# Mutations in a minibinder against a Mesorhizobium Orf172 domain protein

The surface covered by the binder centred on one target helix, where exposed hydrophobic side chains lay beside charged ones, and extended onto neighbouring loops. The target was a bacteriophage T5 Orf172 DNA-binding domain-containing protein from an unclassified Mesorhizobium, and the binder was a three-helix design of 65 residues. All structures and outcomes described here were predicted by a structural model and, though plausible, have not been verified by experiment.

Target sequence: MTIIRKHGPRPVREDPGFVYVMTAEHGGVKIGMSTDPTRRCKAVNRNKAIKAVVVFQRHFADHDDAERLTHIALAKWRLSGEWYSCPVEAAVAAVEALPA

Starting design: SERERLIRRKKAAFARTVQGNLEWARFHLDDMAYFERRYGADNPAIVILKEATERLIRELEAEAQ

Here is the predicted structure of the unmutated complex.
């Protein structure tokens, strides 16, 4: 990462937490961010007949940036919302490629 | 089985739309300016993602015609 010339130290908005990958039997892959993906998964599954499960999570100092970059990397596979038709392995690789 | 029918119904309800995905990709392209400033416009990962986003937009615009 190249440091851009600064006027002075600029506060970086830190947003620590996880980017997660969830799958479900319908074949969709969900990308999201949470400080507690296990709890988030329970909320995602509320009143759902087909349950999602967390298959991968990775911590980032700025998980908002990381989630946004992941959505960009997977955009060609987008179904709707934050759900993708990519292989799970492609979603995991996209998250793993990001700087922590 | 009833579960297999539910799964097939849910798969069918995942509707990819050209306009929805075009709008999404255009938001991503707008975001690339921020990522270029933060991570460097010549960062290889950022260059690759921006080019892929631009290509996706062109493909979706053509599909929308």
């Amino acid at each position: 990462m190249t440091i851009i010339r600064k006027h002075g130290p600029r506060p970086v908005r830190e947003d620590p937490g996880f980017v997660y990958v969830m799958t479900a039997e319908h074949g969709g892959v969900k990308i999201g961010m949470s400080t507690d993906p296990t709890r988030r998964c329970k909320a995602v599954n509320r009143n759902k007949a087909i349950k999602a499960v967390v298959v991968f999570q990775r911590h980032f100092a700025d998980h908002d940036d990381a989630e946004r970059l992941t959505h960009i990397a997977l955009a060609k596979w987008r179904l709707s919302g934050e759900w993708y038709s990519c292989p799970v392995e492609a979603a995991v690789a996209a998250v793993e490629a990001l700087p922590a | 089985s009833e579960r297999e029918r539910l799964i097939r119904r849910k798969k069918a309800a995942f509707a990819r739309t050209v306009q929805g995905n075009l709008e999404w990709a255009r938001f991503h392209l707008d975001d690339m300016a921020y990522f270029e400033r933060r991570y460097g416009a010549d960062n290889p990962a950022i260059v690759i993602l921006k080019e892929a986003t631009e290509r996706l937009i062109r493909e979706l615009e053509a599909e929308a015609q």

At the start, binder helix 2 ran along the target from D62 to R78, helix 3 touched target I72, A73, A75 and K76, and helix 1 reached target E25, H26 and I50. Each mutant was made from the best design so far and compared with it.

## 1. F35L

Binder F35, in helix 2, rested against target D65, R68, L69 and I72. With leucine in its place, the mutant was far inferior to the starting design by the score. It could not be placed reliably on the target, suggesting that the smaller side chain failed to replace the ring's broad packing surface.

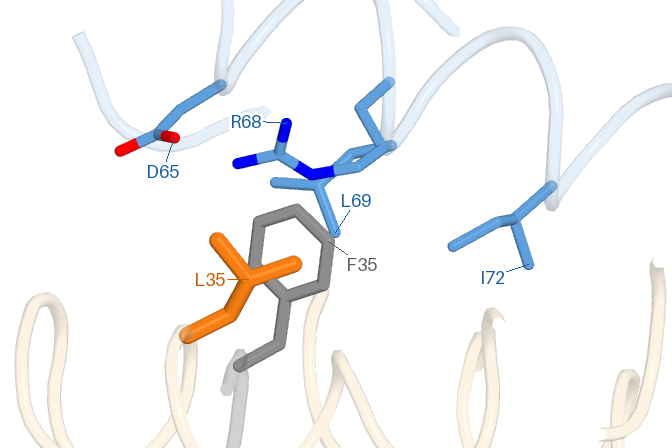
F35L beside target D65, R68, L69 and I72, with the old side chain in gray, the new one in orange and target residues in blue. In every panel, a dashed line is a polar contact in that particular model; the text goes by what most predictions agree on, which may be fewer bonds.

## 2. M32F

Phenylalanine replaced binder M32, a helix 2 residue touching target I72. The score was essentially unchanged, and methionine was retained. F32 still met I72, while the binder shifted, bringing its W24 against target I72 and A75 and its I46 against target L69. The extra packing brought no evident benefit.

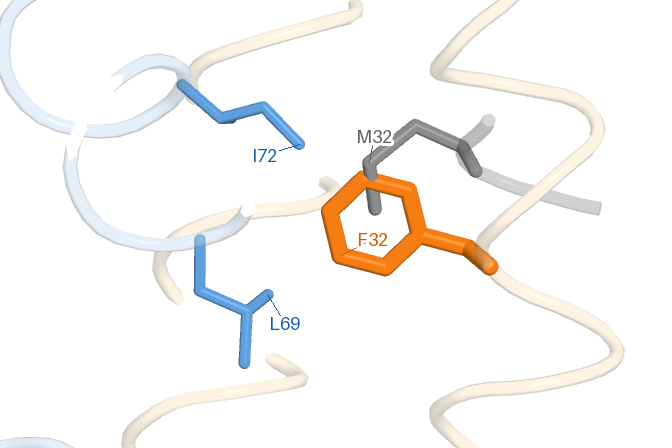
M32F with target L69 and I72.

## 3. F35D

Binder F35, whose ring covered target D65, R68, L69 and I72, was changed to aspartate. By the score, this mutant was greatly inferior. No dependable binding arrangement emerged. A short, charged side chain probably gave up hydrophobic packing and may also have repelled target D65.

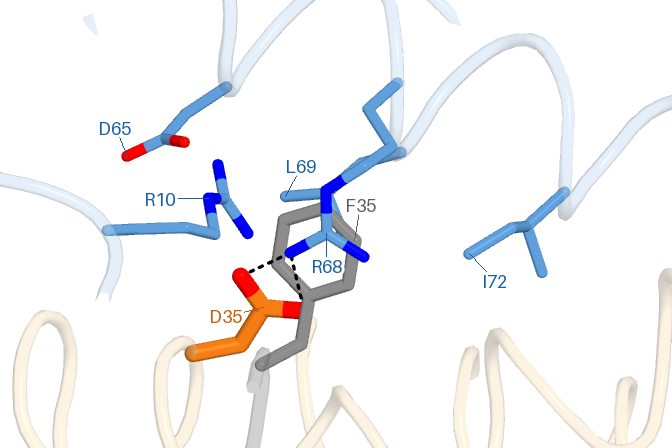
F35D with target R10, D65, R68, L69 and I72.

## 4. R16Q

Binder R16, in the loop after helix 1, only grazed target R78 and L79. Its mutation to glutamine proved superior by the score and gave the new best design so far. Q16 made no persistent target contact, although binder I46 gained packing against target L69 and binder W24 lost it against target H71. Removing a positive charge near target R78 may have eased repulsion.

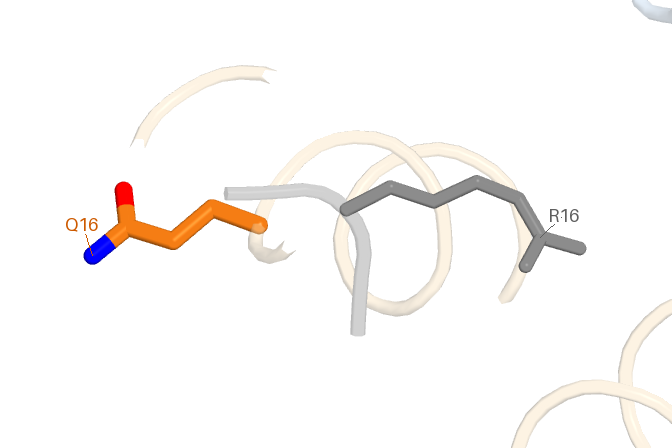
R16Q, with the old binder laid onto the new pose and no target residue near enough to draw.

## 5. L49M

In the design carrying R16Q, binder L49 of helix 3 lay against target L69 and A73. Substituting methionine left the mutant far inferior by the score. M49 touched target I72 and A73 instead. Binder I46 lost target L69, while binder Y39 gained it and binder W24 and H28 met target H71. Leucine's branched shape may have supported the packing around L69 better than a flexible, linear chain.

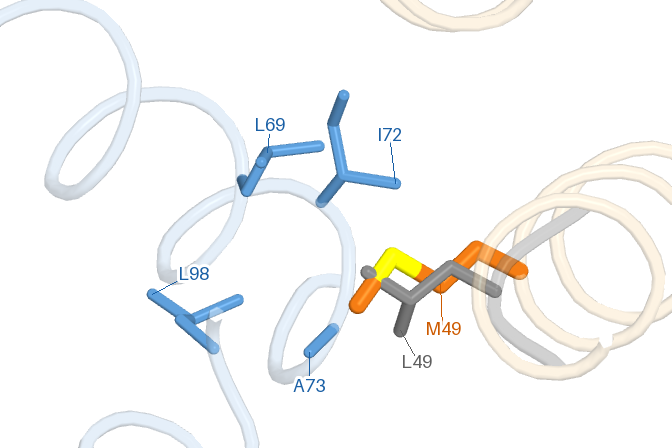
L49M with target L69, I72, A73 and L98.

## 6. H28Y

Tyrosine was introduced at binder H28, which contacted target I72 from helix 2. The result was inferior by the score. Y28 reached target A75 as well as I72, and the binder moved. The larger ring may have been accommodated at the expense of the overall fit.

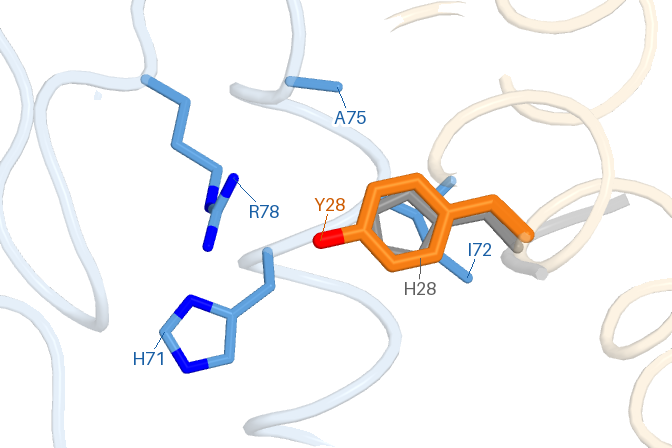
H28Y with target H71, I72, A75 and R78.

## 7. H28N

The same binder histidine, lying against target I72, was changed to asparagine. This mutant was superior by the score, so H28N was carried forward with R16Q. N28 kept the I72 contact and formed a hydrogen bond to target R68. As the binder repositioned, its F14 gained a backbone hydrogen bond to target R78 and its Q16 met target S80. A compact amide, able to accept a hydrogen bond from arginine, probably suited this site better than a ring.

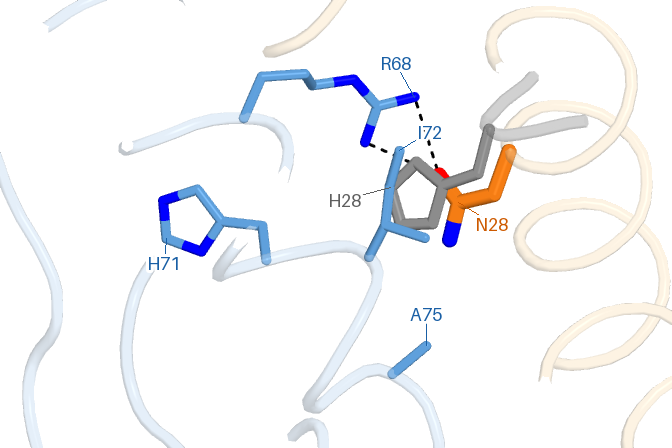
H28N with target R68, H71, I72 and A75.

## 8. F35D

Aspartate was tested at binder position 35 in the R16Q+H28N design, where phenylalanine still touched target D65, R68, L69 and I72. The score marked the mutant as far inferior. Again the binder had no reliable placement, so the retained mutations apparently could not compensate for losing the ring.

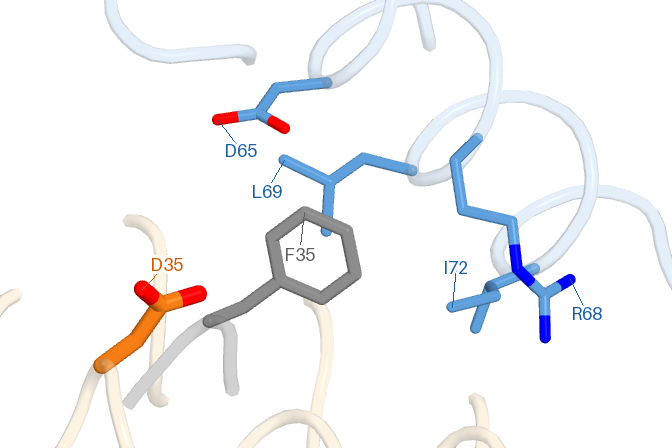
F35D laid onto the earlier design's pose, with target D65, R68, L69 and I72.

## 9. R38L

Binder R38, in helix 2, formed salt bridges with target D62 and D65. Replacing it with leucine gave a design inferior by the score. L38 scarcely reached D65, binder Y39 lost its hydrogen bond and packing there, and binder I46 left target L69, although binder A45 met target P99. Loss of charge pairing with the acidic patch was the likely cause.

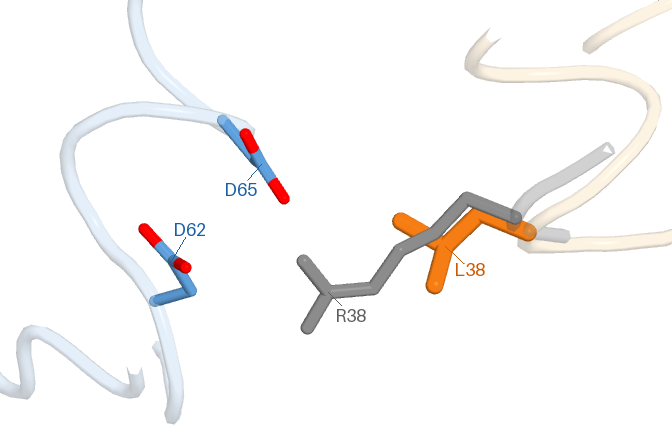
R38L with target D62 and D65.

## 10. F35W

Binder F35, seated against target D65, R68, L69 and I72, was enlarged to tryptophan. The mutant was inferior by the score, and by a wide margin. W35 touched the same residues, but the binder shifted, and its F14 backbone, N28 and Y34 lost their hydrogen bonds to target R78, R68 and D65, respectively. The bulkier ring probably pushed these polar groups out of alignment.

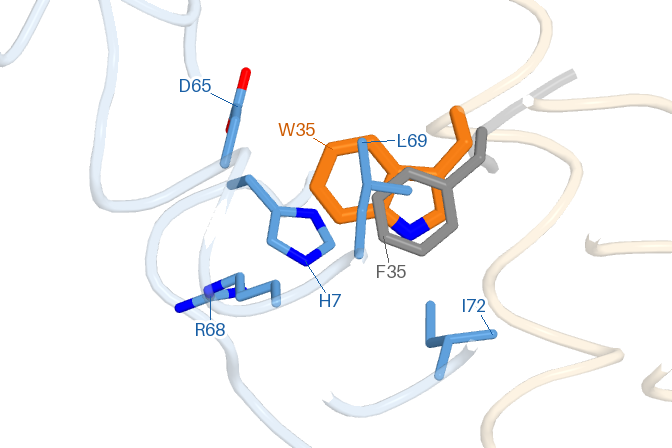
F35W with target H7, D65, R68, L69 and I72.

## 11. F35L

Leucine replaced binder F35, this time in the R16Q+H28N design, where the ring spanned target D65, R68, L69 and I72. By the score, the outcome was far inferior. L35 retained only L69, which binder I46 lost as the binder moved. Together with the aspartate and tryptophan mutants, this suggested that the site depended on phenylalanine's particular size and flat shape.

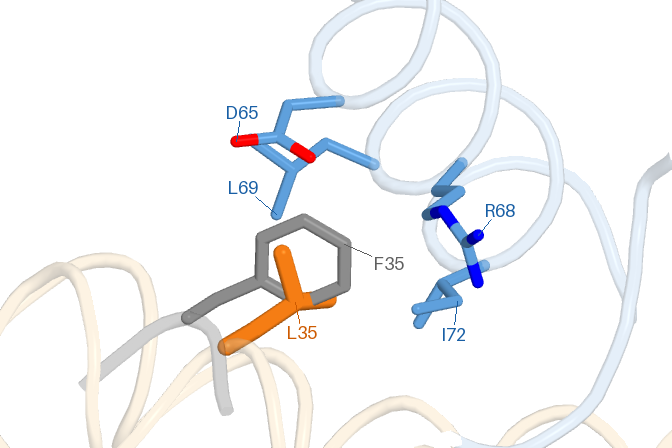
F35L with target D65, R68, L69 and I72.

## 12. R3M

Binder R3, in helix 1, now lay near the similarly charged target R68. Changing it to methionine made little difference to the score, and the mutation was not kept. M3 had no lasting target contact. The binder shifted so that its F27 met target R68, while its F14 and Q16 lost their hold on target R78 and L79. Those losses may have offset any relief of repulsion.

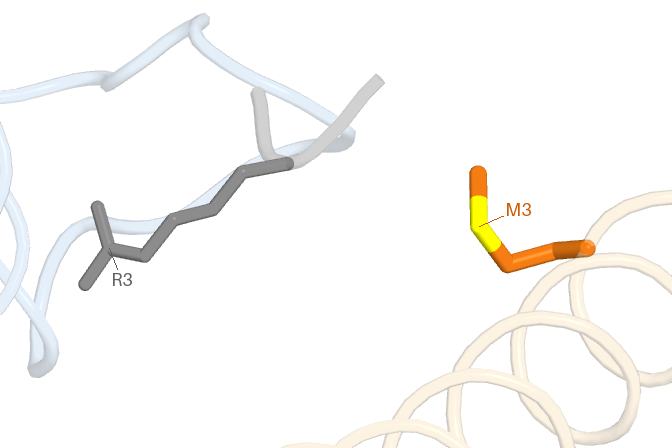
R3M, with the old binder laid onto the new pose and no target residue near enough to draw.

## 13. E4D

Binder E4, a helix 1 residue close to the likewise acidic target D64, was shortened to aspartate. The two designs were comparable by the score, and glutamate stayed. D4 remained near D64, presumably leaving the electrostatics much as before, while binder Q16 lost contact with target S80.

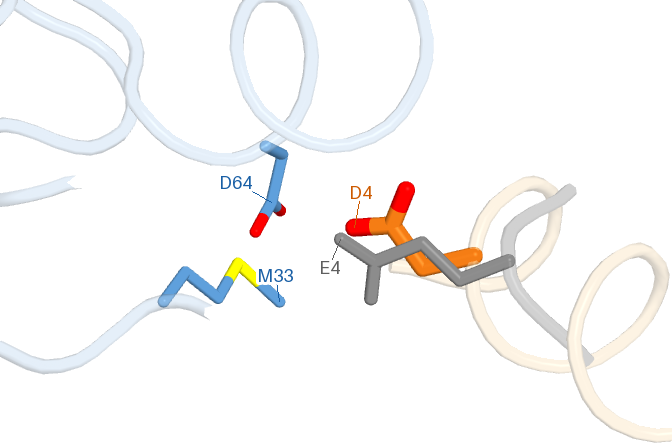
E4D with target M33 and D64.

## 14. L49G

Mutation to glycine removed the side chain of binder L49, which had contacted target L69 and A73. This design was greatly inferior by the score. G49 only brushed target I72. In the altered pose, binder M32 reached target L69, but binder F14 and Q16 lost contacts along target R78 to S80. Glycine probably left a packing gap and may have destabilised helix 3; like methionine, it lacked leucine's shape.

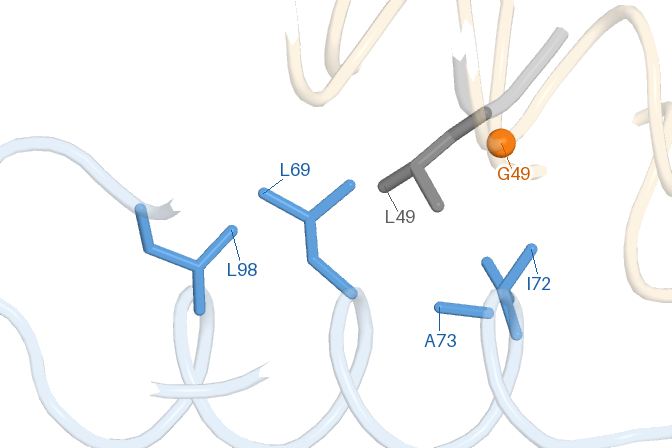
L49G with target L69, I72, A73 and L98.

## 15. E4K

Lysine reversed the charge of binder E4, near target D64. The mutant was about level by the score and was not adopted. K4 packed against D64 and formed a salt bridge with it, while binder Y34 lost packing against target D65. Salt bridges open to water often contribute little, which could explain why neither mutation here mattered.

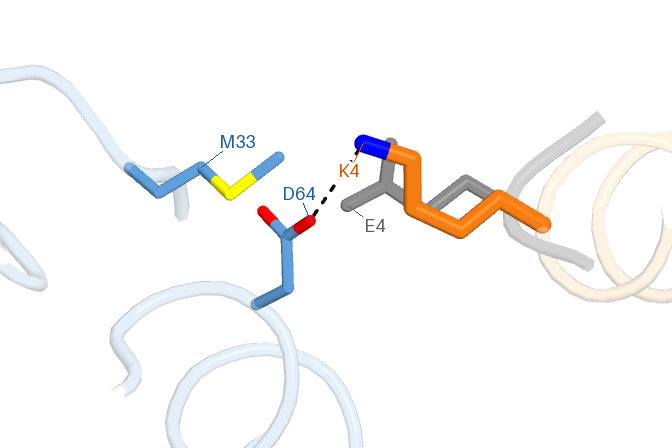
E4K with target M33 and D64.

## 16. I46A

Binder I46, in helix 3, leaned on target L69 and was trimmed to alanine. The score placed this mutant as far inferior to the best design so far. Its position on the target could not be predicted with confidence. A methyl group was probably too small to complete the hydrophobic cluster that binder F35, I46 and L49 had formed around target L69.

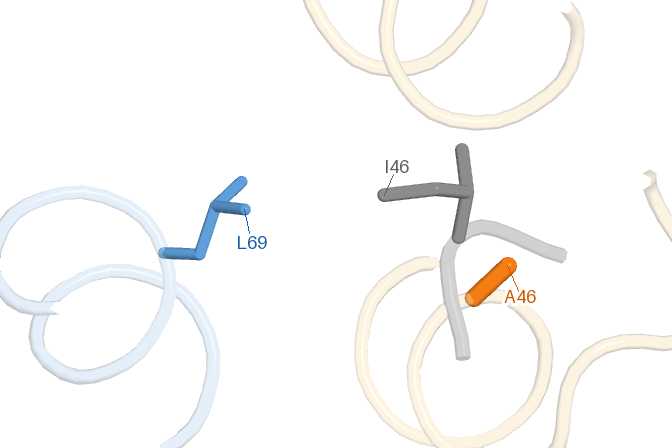
I46A with target L69.

## 17. Y39L

Leucine took the place of binder Y39, a helix 2 residue that hydrogen-bonded to target D65 and lay against D65 and P99. A far inferior design resulted, as judged by the score. L39 made only marginal contact with target L69. The binder shifted, its L6, K10 and F14 meeting target I50, H26 and L79, while its loop lost hydrogen bonds to target R78 and L79. Tyrosine's reach and hydroxyl group probably both helped to orient the binder.

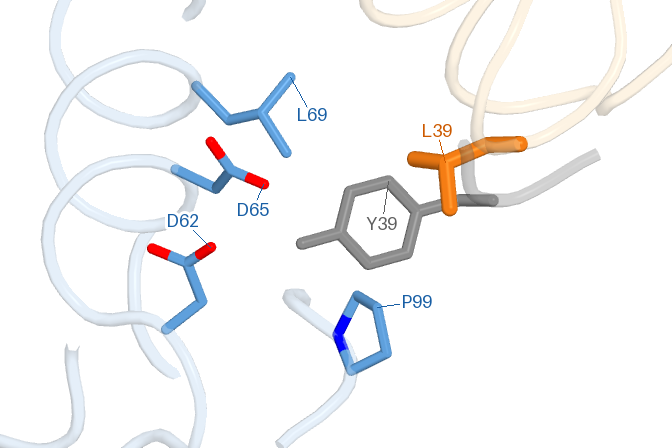
Y39L with target D62, D65, L69 and P99.

## 18. N43H

Binder N43, in the loop before helix 3, was in glancing contact with target P99. Histidine there left the score much the same and was not carried forward. H43 settled against P99, but binder F35 lost contact with target I72, so the changes may have cancelled.

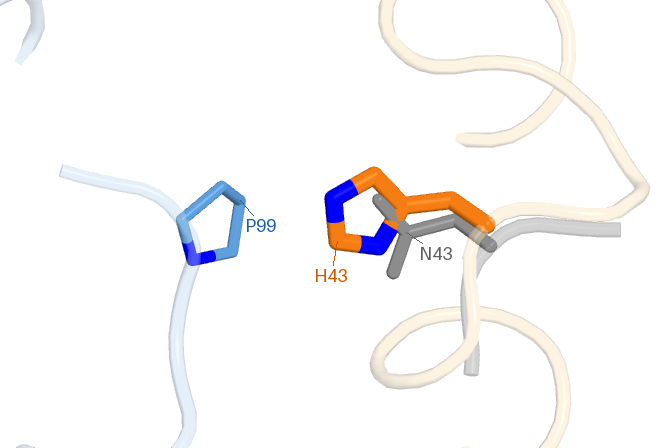
N43H with target P99.

## 19. G20Y

Tyrosine replaced binder G20, which lay in helix 2 just within reach of target R78. By the score, the mutant was far inferior. Y20 packed against R78 and hydrogen-bonded to the backbone of target G81, but the binder moved, and its F14 and Q16 lost their hydrogen bonds to target R78 and L79. Glycine probably left room for the binder and target loops to approach closely.

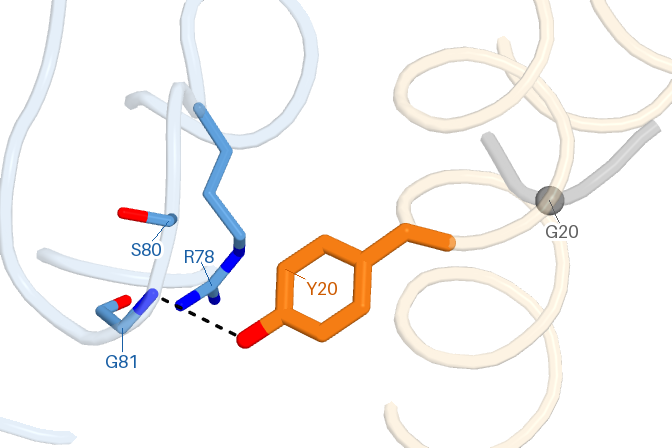
G20Y with target R78, S80 and G81.

## The resulting design

The best design overall was R16Q+H28N. It was far superior to the starting design by the score, and its interface was predicted with confidence.

Final sequence: SERERLIRRKKAAFAQTVQGNLEWARFNLDDMAYFERRYGADNPAIVILKEATERLIRELEAEAQ

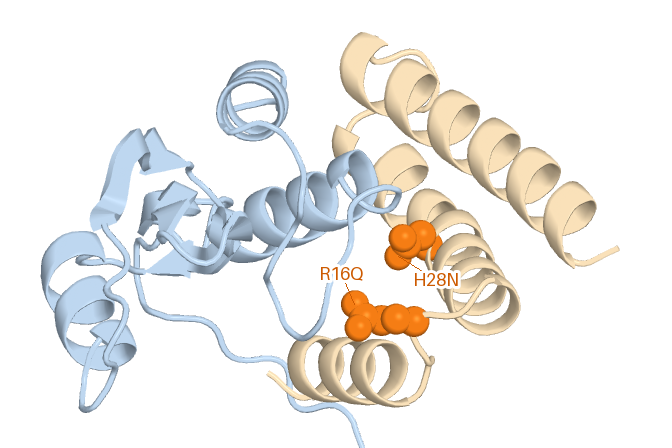
The whole final complex, with the target in pale blue, the binder in pale orange and the side chains changed by R16Q+H28N as orange spheres.

## What the target wanted from a binder

The predictions favored closely fitted hydrophobic side chains over target L69, I72 and A73: phenylalanine at binder position 35, isoleucine at 46 and leucine at 49. Beside this core, they favored arginine at binder position 38 for target D62 and D65, tyrosine at 39 for target D65, and a small hydrogen-bond acceptor, asparagine, at 28 for target R68. Binder D31 and Y34 also paired with target R68 and D65, but neither was mutated. Near the target's R78 loop, neutral glutamine was preferred to arginine at binder position 16, and glycine to tyrosine at 20.

The predictions disfavored resizing or reshaping binder residues 35, 46 and 49, replacing the polar side chains at 38 and 39 with leucine, and placing bulky rings at 20 or 28. The mutations tried at binder positions 3, 4, 32 and 43 were tolerated without benefit. New local contacts often brought no predicted advantage, particularly when they came at the cost of existing hydrogen bonds.